# Designing a nanobody against ribosomal protein bL21

The site on bacterial large ribosomal subunit protein bL21 is mostly β-strand, with hydrophobic side chains interspersed among charged ones. A binder has to cover the greasy patches while giving nearby charges and backbone groups suitable partners. All structures and binding effects described here came from computation, not from measurement.

Target sequence: MYAILNIGGKSYKISKDSEILVDLREAKEGEKLSFNTVTLFRDEKEIIVGTPYVDKIKVDAKVVDPLVKGEKQTVFKYKSKTNYRVKTGHRQKFTLIKITDIKAAKATAAAE

Starting nanobody (VHH): QVQLQESGGGLVQAGGSLRLSCKASGITVRNYDMTWYRQAPGKERELVALILDDGLRVTVDSVKGRFTISRDNVQNTVYLEMNNLKPEDTAVYYCNALRLGSYDGYWGQGTQVTVSS

Predicted structure:
């Protein structure tokens, strides 16, 4: 069982217990997240494709690490007088989340 | 360095046909879910068809029977054969390669398809 999930305009193939890096977001370690932006769901019985989203599927996750820095990139700049390079470090920032469940969403119009 | 390069787009009359290609380098397409998306002006990007890493093919209802996705593992290329094109199929078509747990996967730069009435 897995799904394709859209978070912040980016696509992720995920299953239960997947750990994924997403774009940095304001969150605390252990915070629970829920997503309904599922573009595809597959289990052993069926494949469901969203147009654009599969409304009946919800993905639950928790924040494992609110800030993960990517590989350090070195940026070189020339200074014209000395042929001198200025080195600047940069690291893209992410939030690490763990997928805890992929499940059918209850209809809100249902009794109870 | 991973690259996905779409080609085969263009202008075509309604009822016509096009075949899009997505040539990959730096990855082996057989190991990825390969997806065609499209985006019309002012609309969200939408999934059109995909071929899963186990070879299963999926198309959305709006193009079912008209569009066919295929994969050539020797050429490391994915195709979208589009038949009976309609003005509503007008969009930029993007190829995407995705596998379990990856950040966003890989995207091509897109190829324009324009269907005139």
């Amino acid at each position: 069982m897995y799904a394709i999930l859209n978070i912040g305009g980016k696509s992720y193939k995920i299953s239960k217990d997947s750990e994924i890096l997403v774009d940095l977001r304001e969150a605390k370690e252990g915070e629970k997240l829920s997503f309904n932006t599922v573009t595809l769901f597959r289990d052993e019985k069926e494949i469901i494709v969203g147009t654009p989203y599969v409304d009946k599927i919800k993905v639950d996750a928790k924040v494992v690490d609110p800030l993960v820095k990517g590989e350090k990139q070195t940026v070189f700049k020339y200074k014209s007088k000395t042929n001198y390079r200025v080195k600047t470090g940069h690291r893209q920032k992410f939030t690490l989340i763990k997928i805890t469940d992929i499940k059918a969403a209850k209809a809100t119009a249902a009794a109870e | 360095q991973v690259q996905l390069q779409e080609s085969g787009g263009g202008l075509v009359q309604a009822g016509g046909s096009l075949r899009l290609s997505c040539k990959a380098s730096g990855i082996t397409v057989r190991n990825y879910d390969m997806t065609w998306y499209r985006q019309a002006p002012g609309k969200e990007r939408e999934l059109v068809a995909l071929i899963l890493d186990d070879g299963l093919r999926v198309t959305v209802d709006s193009v079912k029977g008209r569009f066919t996705i295929s994969r050539d593992n020797v050429q490391n290329t994915v195709y979208l054969e589009m038949n009976n094109l309609k003005p509503e199929d007008t969009a930029v078509y993007y190829c995407n390669a995705l596998r379990l747990g990856s950040y966003d996967g890989y995207w091509g730069q897109g190829t324009q398809v324009t269907v005139s009435s």

Residues are numbered sequentially along each chain, not by an antibody scheme. Every mutation is in the nanobody, and each variant was made from the running best, initially the starting design.

## 1. D53P/Y103W

D53P/Y103W scored far below the starting design. In CDR2, D53 had formed a salt bridge with target K13, while Y103 in CDR3 had hydrogen-bonded to target D23 and lain against K10, Y12, V22 and F94. The variant could not be placed reliably on the target. Losing the charge, constraining CDR2 or enlarging the ring could each have been responsible.

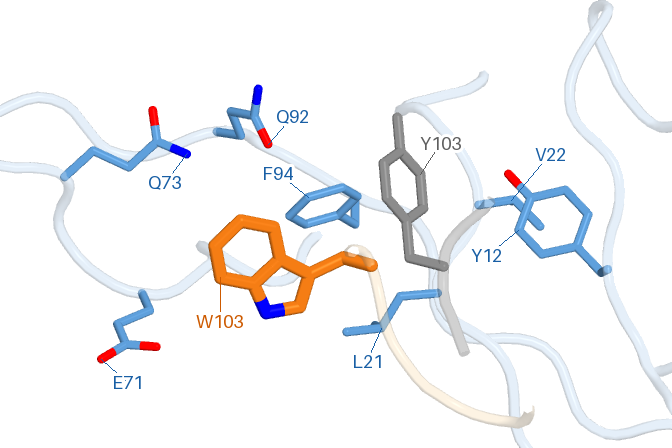
Y103W near target Y12, L21, V22 and F94, with the old side chain gray, the new one orange and target residues blue. Only one of the repeated predictions is pictured each time, with dashes for its possible hydrogen bonds; the discussion ignores those that don't recur across predictions.

## 2. D104P

D104P scored above the starting design and became the running best. The CDR3 aspartate had touched target K10 and hydrogen-bonded to the backbone of S11. Proline gave up those bonds but packed against target K10 and Y12, both of which the nanobody's Y103 left. Nanobody N96 gained a hydrogen bond to target S11 and S102 one to the E19 backbone, although G101 lost its bond to K13. The rigid ring may have settled the loop into a better-fitting shape.

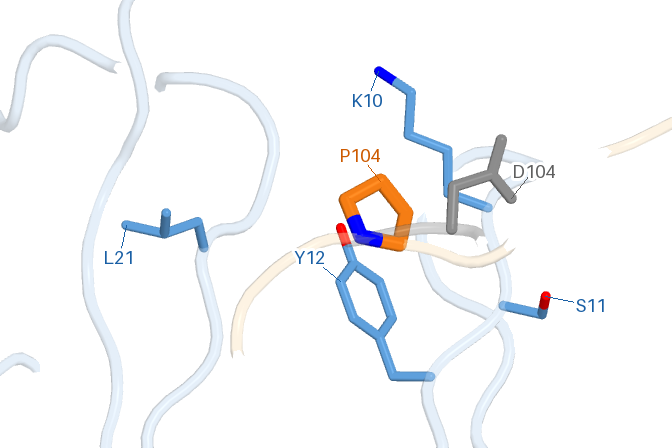
D104P beside target K10, S11 and Y12.

## 3. L100F/S102D

L100F/S102D scored level with the running best and was not kept. In CDR3, phenylalanine extended leucine's contact with target K13 to Y2 and I14. Aspartate, however, lost serine's hydrogen bonds to the backbones of target E19 and L21, perhaps repelled by E19's charge, and nanobody Y103 shifted from target L21 and F94 toward Y12 and K13. Gains and losses may have cancelled.

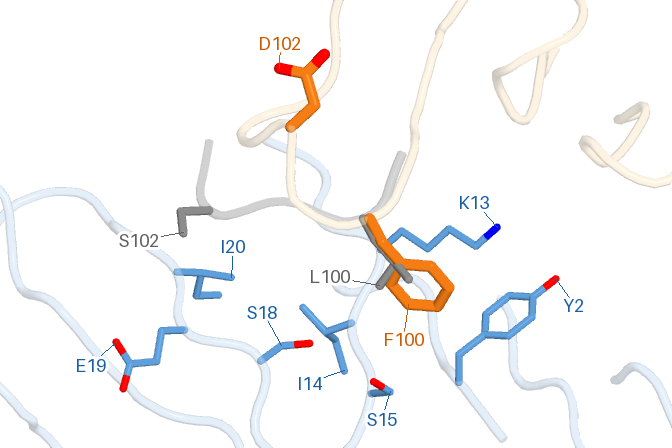
L100F/S102D with target Y2, K13, I14 and E19.

## 4. N96S/R99S

With N96S/R99S, the design scored far below the running best. At the base of CDR3, N96 had hydrogen-bonded to target S11, and the shorter serine made no lasting contact. Position 99 only grazed target K13 before and after. The lost bond is the visible explanation, but R99 could have mattered for loop shape or charge.

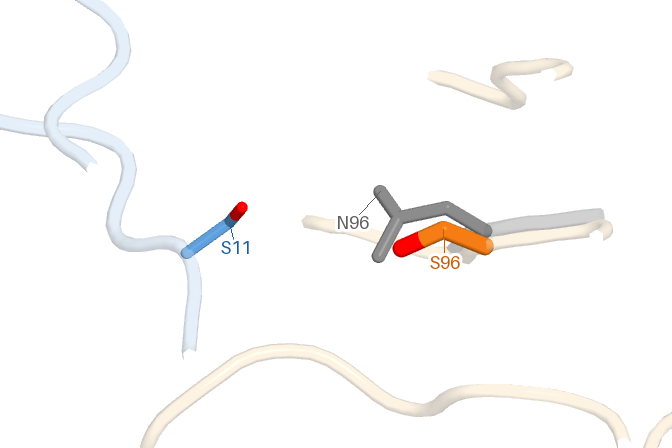
N96S next to target S11.

## 5. L98V/S102Y

L98V/S102Y scored above the running best, and both mutations were carried forward. Valine kept leucine's packing on target I4, S11 and K13 but not Y12. Tyrosine retained serine's backbone pairing with target L21 and traded the E19 hydrogen bond for packing across E19, L21 and L96. Either valine's preference for extended backbones or the ring's wider coverage could have helped.

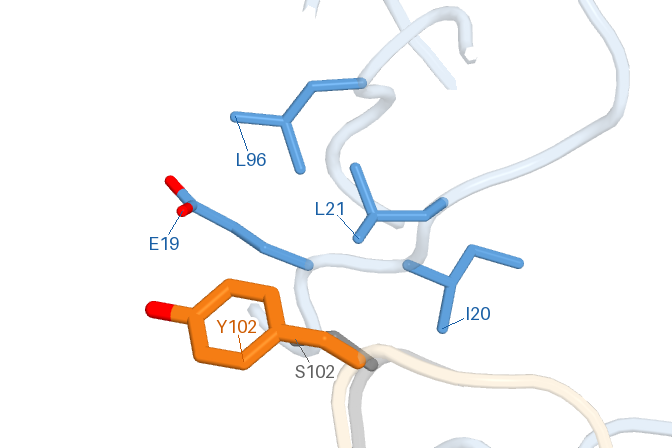
S102Y among target E19, I20, L21 and L96.

## 6. P104G/G105S

The CDR3 pair P104G/G105S scored below the running best. Glycine lost proline's packing on target K10 and Y12. Serine kept G105's backbone pairing with target S11 and added a hydrogen bond there. Meanwhile, nanobody V98 slid from target I4 and S11 toward Y12, and framework Y37 lost its bond to target T39. The extra bond apparently did not make up for a looser, shifted loop.

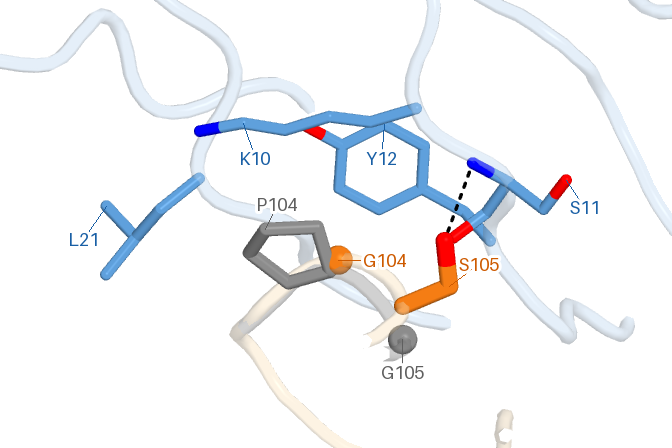
P104G/G105S alongside target K10, S11 and Y12.

## 7. L100M

L100M scored about the same as the running best, so leucine stayed. The longer, flexible methionine kept the contacts with target K13 and I14 and also reached Y2, while nanobody V98 exchanged target S11 for Y12. The added reach brought no evident benefit.

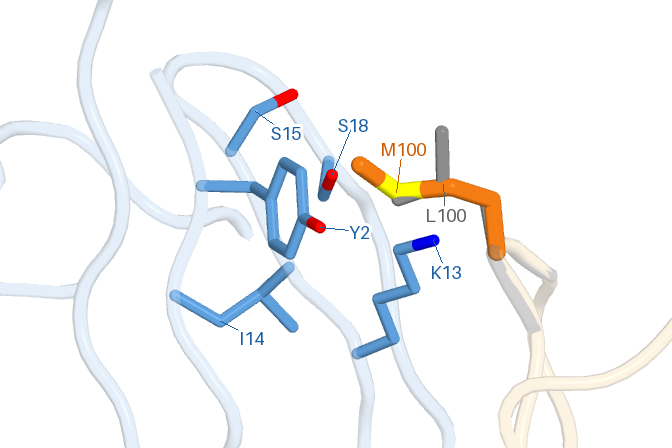
L100M near target Y2, K13 and I14.

## 8. L56T

After L56T, the design scored on a par with the running best, which stood. This CDR2 leucine had rested against target I47, whereas the smaller, more polar threonine only brushed I47 and R42. That hydrophobic contact therefore seemed to contribute little.

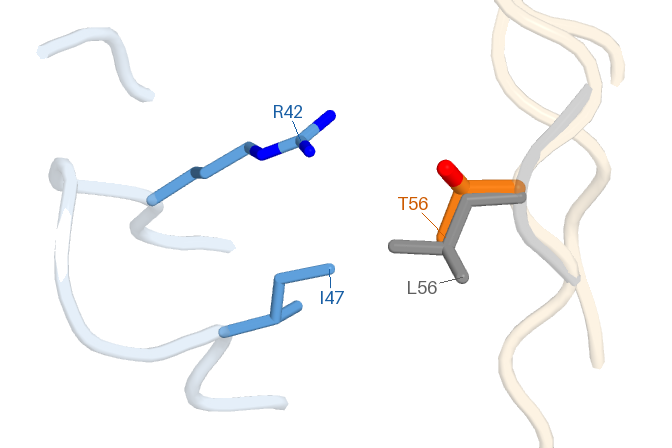
L56T beside target R42 and I47.

## 9. D54E/V98P

D54E/V98P scored far below the running best. In CDR2, glutamate preserved the salt bridge to target R42. Proline at 98 held on to target I4 but lost S11 and K13. The nanobody's D53 salt bridge and D33 packing with target K13 also disappeared, as did L52's contact with R42, although D33 gained a bond to target Y2. Proline may have distorted CDR3, but the longer acid could also have displaced CDR2.

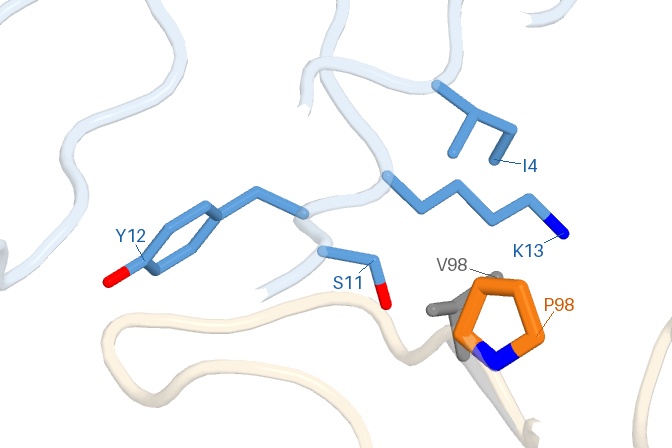
V98P with target I4, S11, Y12 and K13.

## 10. L100E/Y102K

L100E/Y102K scored level with the running best and was set aside. Glutamate still lay against target K13, without forming a salt bridge, and lost I14. Lysine kept tyrosine's packing and backbone pairing with target L21 but dropped E19 and L96. Both CDR3 positions appeared able to accept these charges.

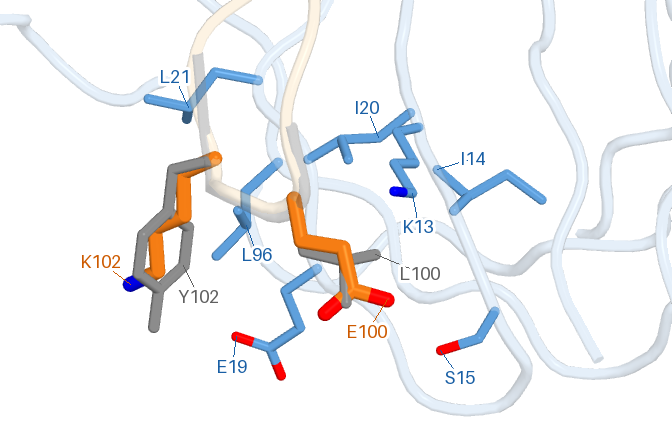
L100E/Y102K near target K13, I14, E19, L21 and L96.

## 11. R30S/L56V

The running best also stayed in place after R30S/L56V, which scored about equal to it. Position 30 in CDR1 had no persistent target contact as either residue. Valine at 56, like threonine, only skimmed target R42 and I47, again suggesting that leucine's reach was dispensable.

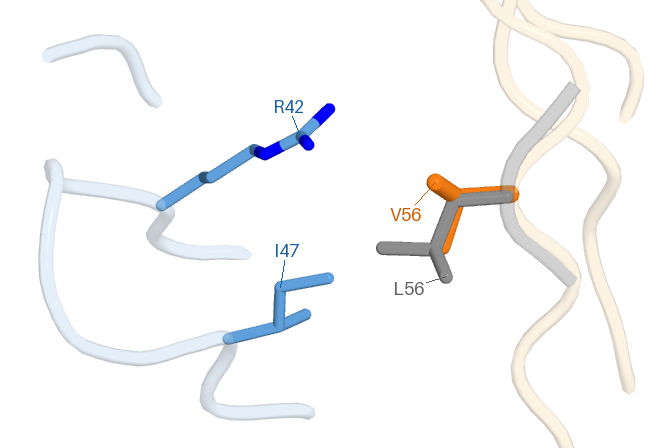
L56V next to target R42 and I47.

## 12. L56A/Y102R

L56A/Y102R scored neither above nor below the running best and was not adopted. Alanine largely gave up target I47, while nearby nanobody V58 picked up V49. Arginine kept tyrosine's contacts with target L21 and L96 and formed a salt bridge with E19. That bridge brought no net gain, possibly because exposed charges are already well satisfied by water.

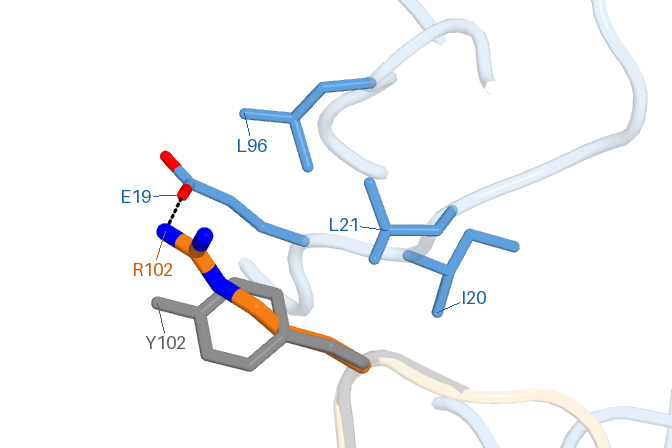
Y102R among target E19, L21 and L96.

## 13. L52F/L100F

L52F/L100F scored above the running best and replaced it. In CDR2, L52 had packed only on target R42, but phenylalanine spanned Y2, L40, R42 and I47. F100 added target Y2 and S15 to leucine's K13 and I14. Nanobody L47 took over target L40 from L50, and V58 and V60 gained target V49.

Flat rings suit both hydrophobic patches and the long stems of arginine and lysine, and these two approached the same target tyrosine. L100F had brought no net gain alongside S102D, but neither phenylalanine was tested alone, so the credit belongs to the pair.

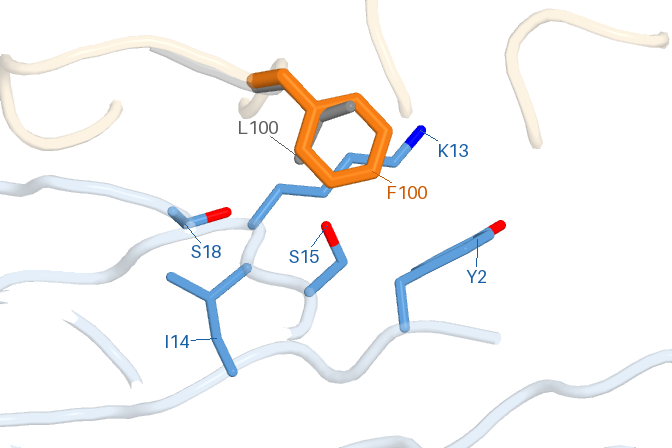
L100F with target Y2, K13, I14 and S15.

## 14. G101M/Y102M

G101M/Y102M scored on a par with the new running best and was dropped. Position 101 made only glancing contact with target E19 and I20, with or without a side chain. M102 lost tyrosine's packing on target E19 but preserved the L21 backbone pairing and the contacts with L21 and L96, which apparently needed no ring.

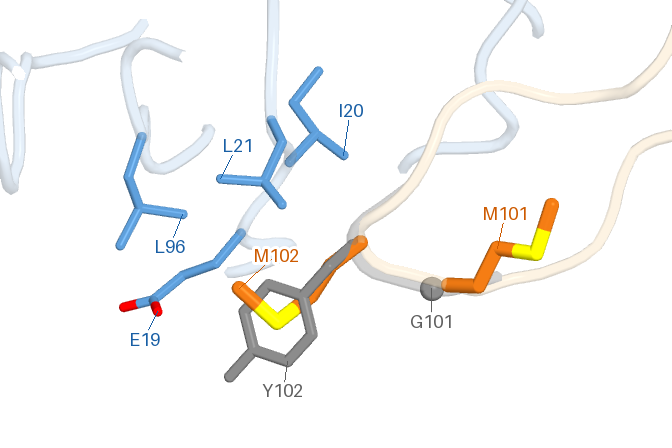
G101M/Y102M near target E19, I20, L21 and L96.

## 15. R99Q/G105S

R99Q/G105S scored below the running best. Glutamine, like arginine, hardly met target K13. Serine again added a hydrogen bond to target S11, and nanobody V98 again left target I4 for Y12. Framework Y37 and V60 also lost packing on target T39 and V49. The repeated shift suggests that a side chain at 105 pushed CDR3 out of place, though G105S was never isolated and both variants lacking R99 also fell.

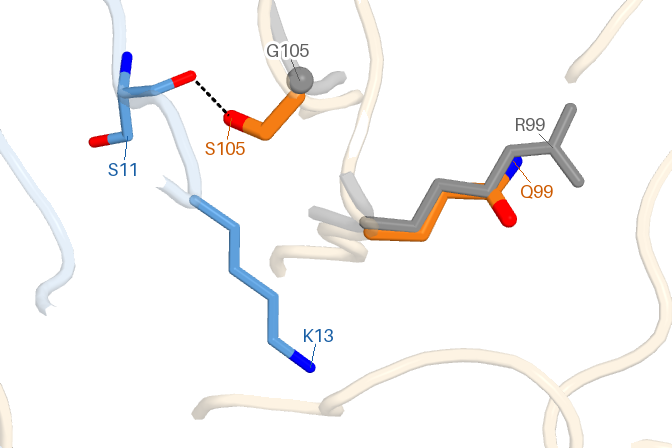
R99Q/G105S beside target S11 and K13.

## 16. Y102A

Y102A scored about the same as the running best, and tyrosine was retained. Alanine lost target E19 and L96 but still touched L21 and paired with its backbone. That pairing, shared by every residue tried here except aspartate, probably mattered more than side-chain size.

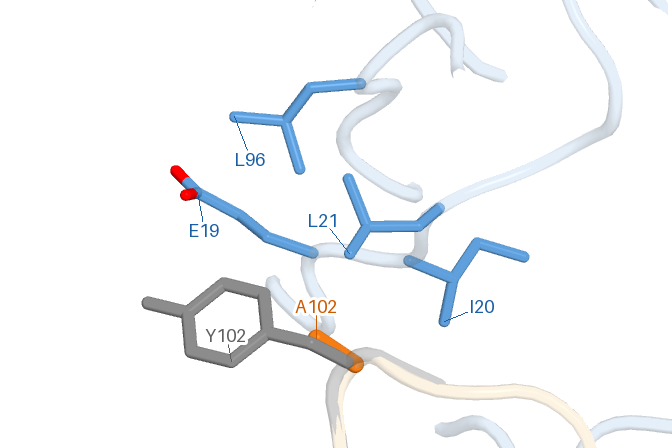
Y102A with target E19, L21 and L96.

## The resulting design

The best design overall came from variant 13 and carried L52F/L98V/L100F/S102Y/D104P. It scored far above the starting nanobody, with a confidently predicted interface.

Final sequence: QVQLQESGGGLVQAGGSLRLSCKASGITVRNYDMTWYRQAPGKERELVALIFDDGLRVTVDSVKGRFTISRDNVQNTVYLEMNNLKPEDTAVYYCNAVRFGYYPGYWGQGTQVTVSS

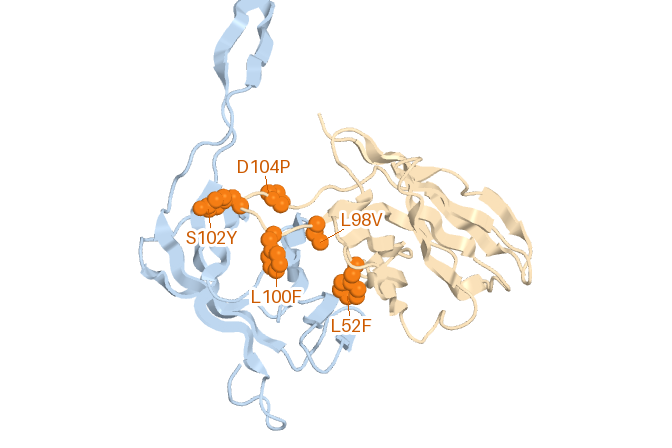
The final complex, with the target pale blue, the nanobody pale orange and side chains that differ from the start as orange spheres.

## What this target wants from a binder

The predictions favor a CDR3 that pairs with the target's backbone, through position 102 at target L21 and G105 at target S11. Proline at 104 against target K10 and Y12 was the only gain traced to a single mutation. Supporting it, the favored design had valine at 98 over target I4, asparagine at 96 bonding to target S11, and tyrosine at 103 over target L21 and F94.

The models also favor phenylalanines at 52 and 100, taken together, around target Y2. Acidic side chains at 33 and 53 met target K13, and one at 54 met R42. Hydrophobic residues at 47, 58 and 60 covered target L40, I47 and V49. Positions 30, 56, 101 and 102 tolerated side-chain changes, though aspartate at 102 lost the backbone pairing.

The predictions argue against proline at 53 or 98, tryptophan at 103, glycine at 104, serine at 96 or 105, glutamate at 54 and replacing R99, although each was seen only within a pair. Extra hydrogen bonds or salt bridges did not reliably improve predicted binding, and seemed less useful than keeping CDR3 seated against the target's strands.